User: The target is a winged helix-turn-helix domain-containing protein from Aphanizomenon flos-aquae WA102: MSNSNPTQAQVILDHLLSGKPLTALDALNEYGCFRLAARVHELRRAGHDIQEVMVSSKAGKRHAQYFIRTFQLEAA

The starting binder is a nanobody, numbered sequentially along its chain: QVQLVESGGGLVQAGGSLRLSCAASRRKINAPVLAWFRQAPGKEREFVAKIRSSNLSTTYGDSVKGRFTISRDNAEYLVYLQMDSLKPEDTAVYYCAASTGIKNATREEDYKYWGQGTQVTVSS

The predicted pose of the binder on its target:
């Protein structure tokens, strides 16, 4: 496996596993990802439980916000 | 190295109950799947139970169905294994584990984070 740079899918997975949600605009601005839905499809096929909720913009348009639900375990 | 810590193991009589708990060792862990495995002397590590964060669905190994319950305590940030109607064949080291994926999460190789284990001994 190449160790040069992470793929866009891996970068997006790391973002979601940290507990942060992600929209297509966020993915474009933060990671240069133009096709978030395609990356999410790939990650779902790889067995990642990526969920989505529809959110509204100021202009009233609805778009997907993706996230992974996680259990948080705290150190004692 | 070890990223999870189990507690609550001990000696118990057959028919008794124990509750195991699992926490992070040093830093917070986020995981979509949490599980328990066990290993008896001379045997391979065996899947016991898992819980999935997205829908709280649970899955149990055949030998423990109806007797063991995996659960989550959001207030204390712990995961539990409640073990009821214990039998001598439940004697084993019990391990907590966490995975980043949900596919085939019943095998040892599906889990990234592990504890060092806690001994449960069930006497007759």

Where do they meet?

Expert: All structures and binding outcomes here are computed, not measured. The binder's CDR1 pairs backbone to backbone with the target's strand at Phe71 to Leu73. Binder residues Leu34, Ile51, Ser53, Leu56 and Arg72 surround the target's Phe71, while CDR2 also reaches target Asp49, and CDR3 meets target Leu17, Gly47 and His48.

User: Taking this binder as the incumbent, is there any benefit from changing its Lys28 to Pro, Asn30 to Ser and Ser54 to Lys?

Expert: None. They are a predicted liability. The old residues touch the target's Glu74, Thr70 and Asp49, respectively, but the new design has no reliable placement, so no single change can be blamed.

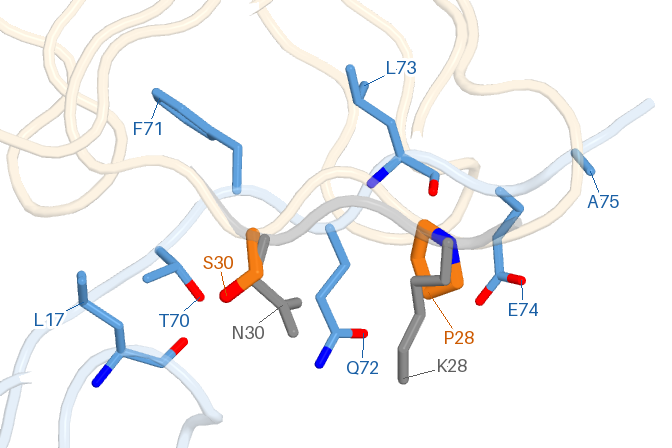
Asn30 to Ser and Lys28 to Pro, overlaid on the incumbent's pose near Thr70 and Glu74, with old side chains gray, new ones orange and target residues blue. Here and below, any dashes link polar atoms that lie close in one sampled model; the text goes by what most predictions agree on, which may be fewer bonds.

User: Is Lys28 to Thr alone an improvement?

Expert: No, it's predicted to be on par, so the incumbent stays. Lysine lies against the target's Glu74, and threonine against its Gln72. The positive charge appears dispensable.

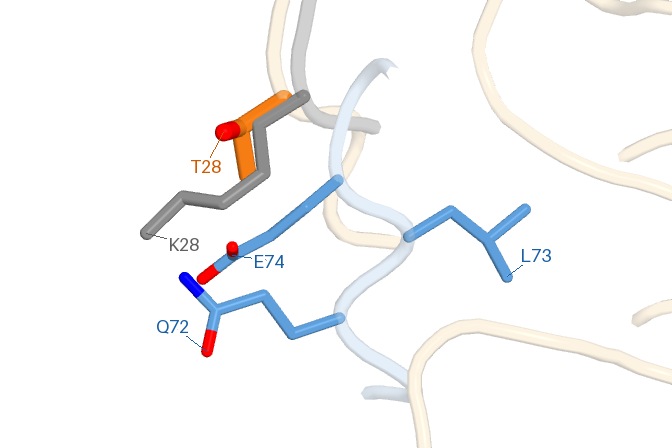
Lys28 to Thr beside target Gln72, Leu73 and Glu74.

User: Does Arg26 to Phe retain, exceed or fall short of the incumbent's binding?

Expert: It retains it in the prediction, and isn't adopted. Either side chain only grazes the target's Ala75, which probably explains why such different chemistries fare alike.

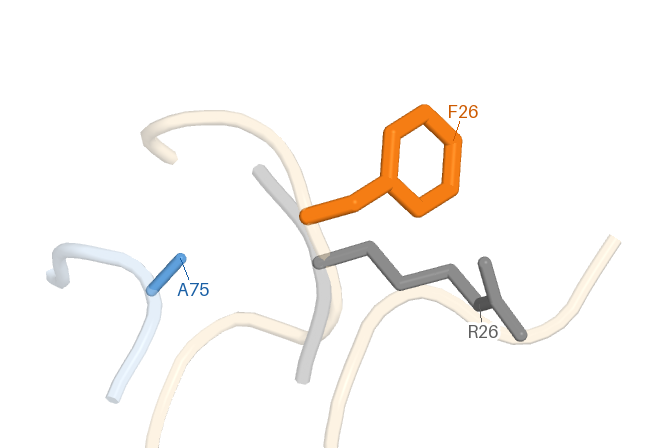
Arg26 to Phe near target Ala75.

User: Any benefit from Ser53 to Arg, Ser54 to Asn and Thr100 to Leu?

Expert: None, they're a large predicted liability. Ser53 nestles against the target's Arg69, Thr70 and Phe71, Ser54 hydrogen-bonds to its Asp49, and Thr100 rests on its Leu17. The new pose is uncertain, but arginine at 53 could bring crowding and charge repulsion.

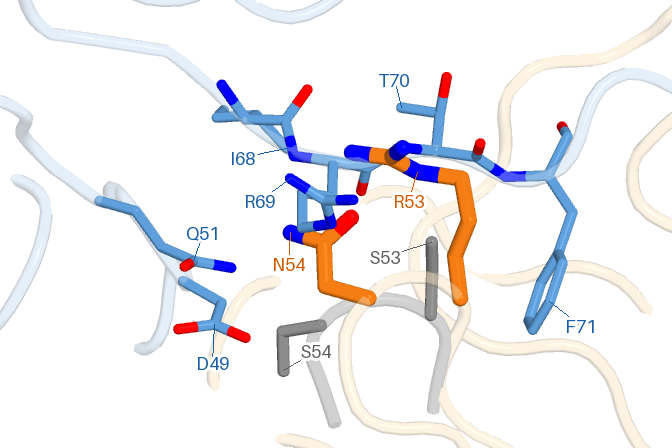
Ser53 to Arg and Ser54 to Asn, overlaid on the incumbent's pose near target Asp49, Arg69 and Phe71.

User: Do Arg26 to Asn, Asn30 to Val and Ala31 to Pro improve on the incumbent?

Expert: No, the prediction is a step backward, with no dependable pose. Ala31 shares a backbone hydrogen bond with the target's Phe71. Proline lacks the amide hydrogen and might disturb that pairing, though the other changes could contribute.

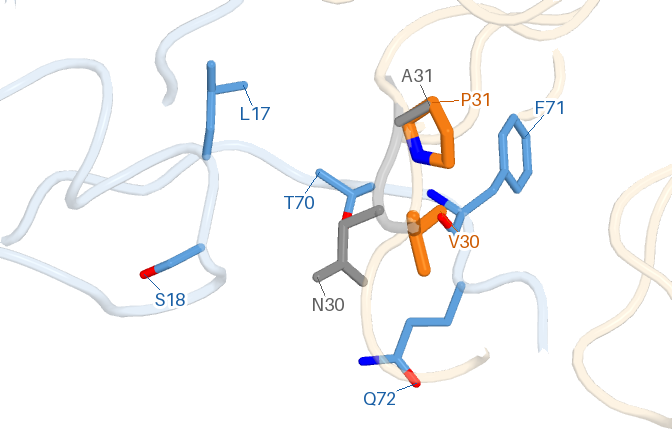
Asn30 to Val and Ala31 to Pro, overlaid on the incumbent's pose near target Thr70 and Phe71.

User: How does binding compare with Ile29 to Leu, Pro32 to Tyr and Ser53 to Ile?

Expert: It's predicted to fall short. Originally, Ile29 pairs with the target's Leu73 backbone, Pro32 touches its Leu17, and Ser53 hydrogen-bonds to its Thr70 backbone. Extra bulk at 32 or 53 may fit poorly, but the new contacts are unresolved.

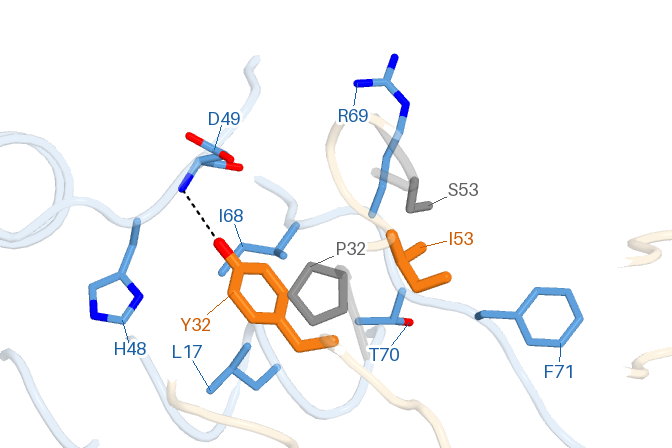
Pro32 to Tyr and Ser53 to Ile near target Leu17, Arg69 and Thr70.

User: Anything gained from Arg27 to Leu, Ile51 to Val and Ser54 to Arg?

Expert: Nothing, predicted binding drops sharply and the placement becomes unclear. Arg27 is peripheral, so likelier causes are trimming Ile51, which covers the target's Phe71, or replacing Ser54. Arginine's opposite charge evidently doesn't guarantee a fit with target Asp49.

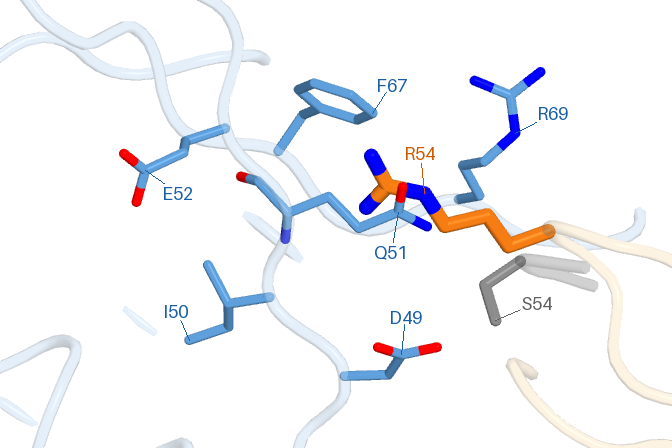
Ser54 to Arg, overlaid on the incumbent's pose near target Asp49, Gln51 and Arg69.

User: Is the design with Lys28 to Thr, Asn30 to Leu and Arg52 to Ile an improvement?

Expert: Yes, a predicted improvement, and it becomes the incumbent. Where Asn30 touches only the target's Thr70, leucine spans its Ser18, Thr70 and Gln72. Thr28 meets target Gln72 and hydrogen-bonds to Glu74, while Ile52, like the arginine, makes little contact. Binder Ser53 also gains a bond to the target's Arg69 backbone. Since Thr28 alone is neutral, the gain probably involves the other changes, perhaps through leucine's wider coverage.

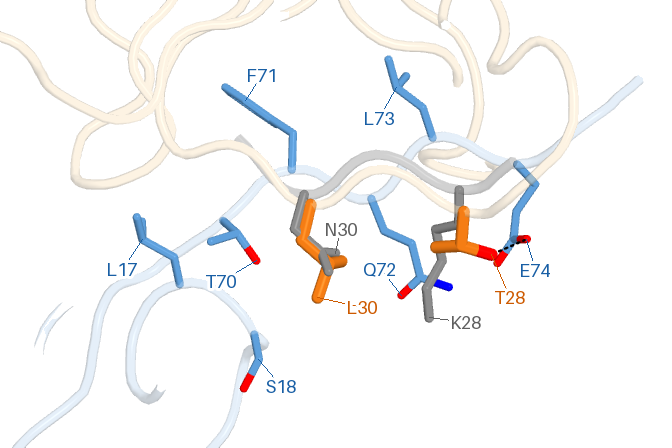
Asn30 to Leu and Lys28 to Thr beside target Ser18, Thr70, Gln72 and Glu74.

User: Do Leu30 to Met, Ser54 to Arg and Leu56 to Tyr retain, exceed or fall short of that binding?

Expert: They fall far short in the prediction, without a trustworthy pose. They alter three contacts at once: Leu30's patch, Ser54's bond to target Asp49, and Leu56's cover of target Phe71. Any of these could be responsible.

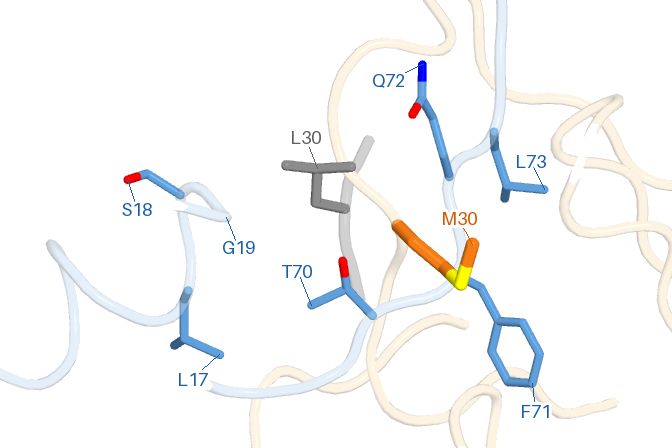
Leu30 to Met, overlaid on the incumbent's pose near target Ser18, Thr70 and Gln72.

User: Any benefit from Ile29 to Tyr, Ile52 to Phe and Ser54 to Gly?

Expert: None. They're a major predicted liability, and the binder's position is uncertain. Aromatic rings replace isoleucines beside the target's Leu73 and Phe71, where they may be too large, and glycine removes the hydroxyl that meets its Asp49.

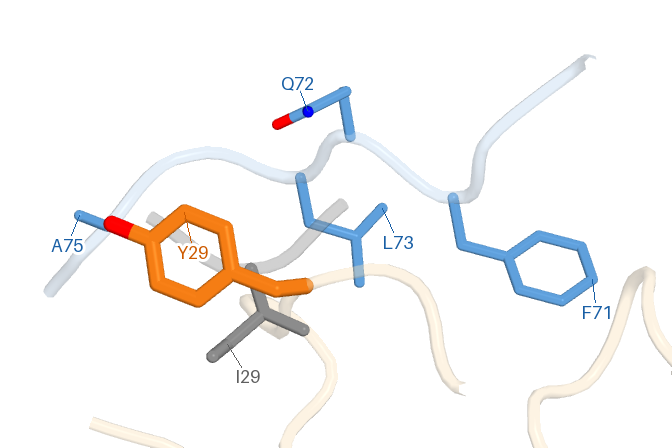
Ile29 to Tyr near target Phe71, Gln72 and Leu73.

User: Is Ser54 to Gly by itself an improvement?

Expert: No, it's a predicted step backward. The hydrogen bond to the target's Asp49 disappears. Gly54 bonds through its backbone to target Arg69, and binder Ser53 gains a bond to the target's Thr70 backbone, but these apparently don't compensate. This suggests that a small hydroxyl suits the aspartate, though glycine's flexibility may also cost something.

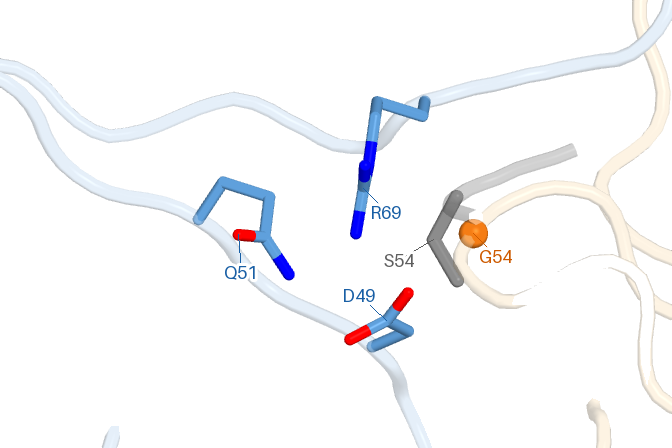
Ser54 to Gly beside target Asp49, Gln51 and Arg69.

User: Where does binding stand with Leu34 to Met, Ser53 to Gly and Ile102 to Lys?

Expert: Far short of the incumbent's, as predicted, with no convincing pose. Leu34 bridges the target's Phe71 and Leu73, Ser53 fits against its Arg69 to Phe71, and Ile102 skims its Gly47. Flexible methionine and side-chain-free glycine might loosen the fit around Phe71.

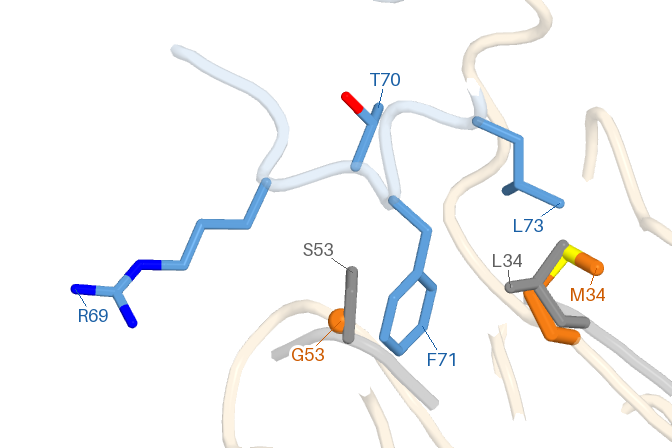
Ser53 to Gly and Leu34 to Met near target Arg69, Phe71 and Leu73.

User: Do Ala31 to Ile, Ile52 to Met and Leu56 to Trp bring any benefit?

Expert: No, they carry a heavy predicted cost. All three positions border the target's Phe71, through backbone pairing, a glancing touch and side-chain packing, respectively. Overcrowding is plausible, but the pose is too uncertain to confirm it.

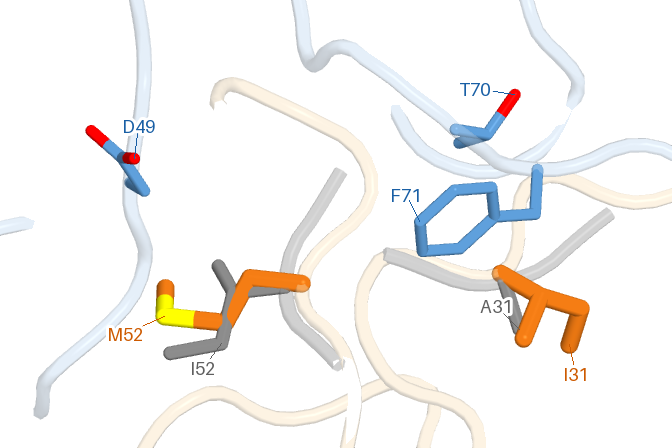
Ala31 to Ile and Ile52 to Met, overlaid on the incumbent's pose near target Asp49, Thr70 and Phe71.

User: Do Ala31 to Val, Ser53 to Ala and Ile102 to Val improve on the incumbent?

Expert: Yes, they're a predicted improvement, and all three carry forward. Val31 keeps the backbone bond to the target's Phe71. Ala53 gives up serine's hydrogen bond yet still fits against target Arg69, Thr70 and Phe71, so compactness may matter more there than polarity. Val102 settles onto target Gly47, and binder Ile29 gains packing with target Leu73. The credit can't be divided among the changes.

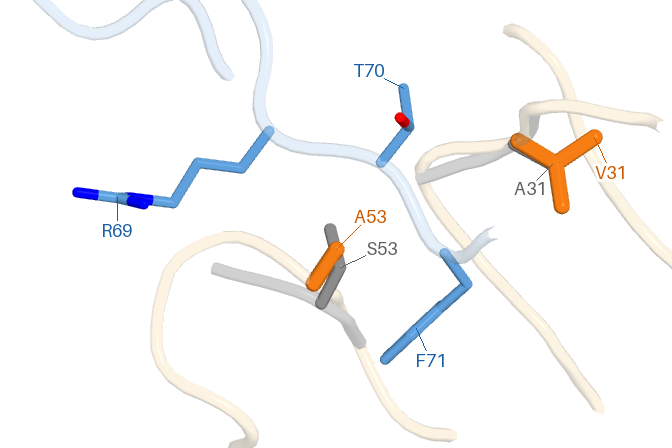
Ser53 to Ala and Ala31 to Val beside target Arg69, Thr70 and Phe71.

User: Is binding retained, exceeded or reduced with Leu30 to Trp, Leu34 to Phe and Lys103 to Ala?

Expert: Greatly reduced in the prediction, which finds no secure placement. Both leucines lie against the target's Thr70 to Leu73 stretch, where rings may not fit. Lys103 bonds to target Gly47 through its backbone, which alanine could in principle still do.

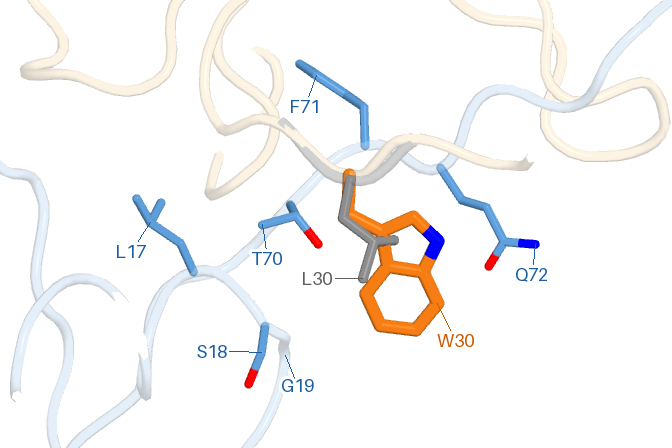
Leu30 to Trp, overlaid on the incumbent's pose near target Ser18, Thr70 and Gln72.

User: Any benefit from Leu30 to Phe, Leu34 to Pro and Gly101 to Glu?

Expert: None, they're a severe predicted liability, with the pose unresolved. The same two leucine contacts are altered, and proline could distort the binder's own strand. Glutamate adds charge where Gly101 only brushes the target's Gly47 and His48.

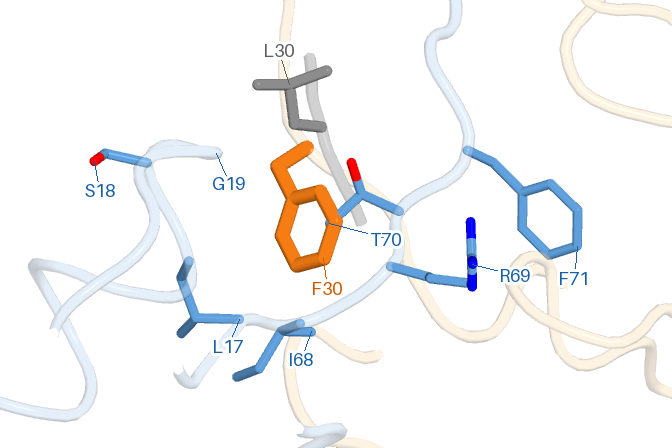
Leu30 to Phe, overlaid on the incumbent's pose near target Leu17, Ser18 and Thr70.

User: Is Gly101 to His an improvement?

Expert: Yes, a predicted improvement, making it the incumbent. Histidine lies against the target's Gly47 and His48, apparently filling space that glycine leaves empty. Nearby, binder Thr100 gains a backbone bond to target His48, while binder Val102 shifts its packing to target Asp49 and takes over Lys103's backbone bond to Gly47. The gain comes despite binder Arg72 losing a bond to the target's Gln72 backbone.

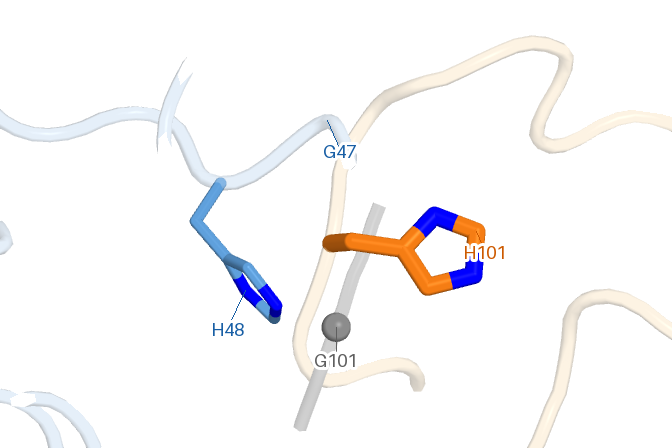
Gly101 to His beside target Gly47 and His48.

User: Do Ile29 to Leu, Thr100 to Lys and Lys103 to Phe retain, exceed or fall short of that binding?

Expert: They're predicted to fall far short. Leu29 keeps the backbone bond to the target's Leu73 but loses isoleucine's packing there. Lys100 still meets target Leu17 and His48, and Phe103 still touches target Gly47. So little differs that the contacts don't explain the size of the drop.

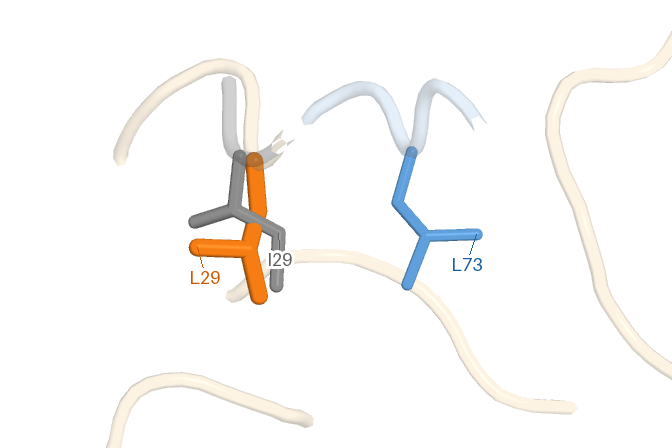
Ile29 to Leu beside target Leu73.

User: Which design is best overall?

Expert: The one carrying Lys28 to Thr, Asn30 to Leu, Ala31 to Val, Arg52 to Ile, Ser53 to Ala, Gly101 to His and Ile102 to Val. It's predicted to bind far better than the starting nanobody, with moderate confidence in the interface.

Its sequence is: QVQLVESGGGLVQAGGSLRLSCAASRRTILVPVLAWFRQAPGKEREFVAKIIASNLSTTYGDSVKGRFTISRDNAEYLVYLQMDSLKPEDTAVYYCAASTHVKNATREEDYKYWGQGTQVTVSS

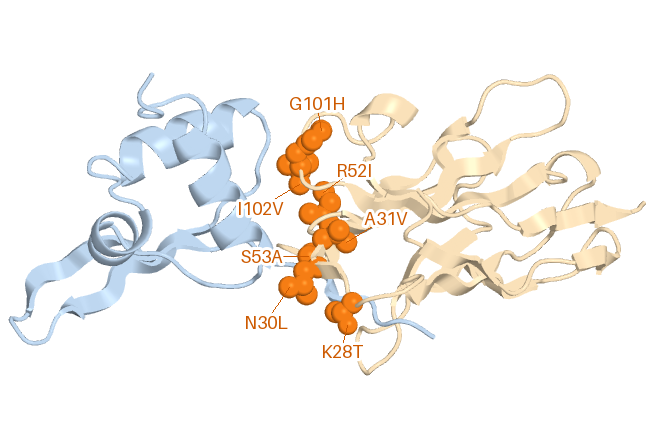
The whole final complex, with the target pale blue, the binder pale orange and side chains that differ from the start as orange spheres.

User: What does this target want from a binder?

Expert: The predictions favor backbone pairing from binder positions 24, 29 and 31 to the target's Glu74, Leu73 and Phe71, backed by moderately sized aliphatic side chains. Binder Ile29 and Leu34 cover target Leu73, binder Leu34, Ile51 and Leu56 enclose target Phe71, and binder Leu30 spans target Ser18, Thr70 and Gln72.

They also favor compact alanine or serine at binder position 53, serine at 54 for the target's Asp49, and histidine over glycine at 101 against its Gly47 and His48. Binder positions 26 and 28 tolerate the single changes tried.

Avoid removing Ser54's hydroxyl. Aromatic rings at binder positions 29, 30, 34 and 56, bulk at 53, and proline at 31 or 34 also look unfavorable, though that evidence comes only from designs with several changes at once.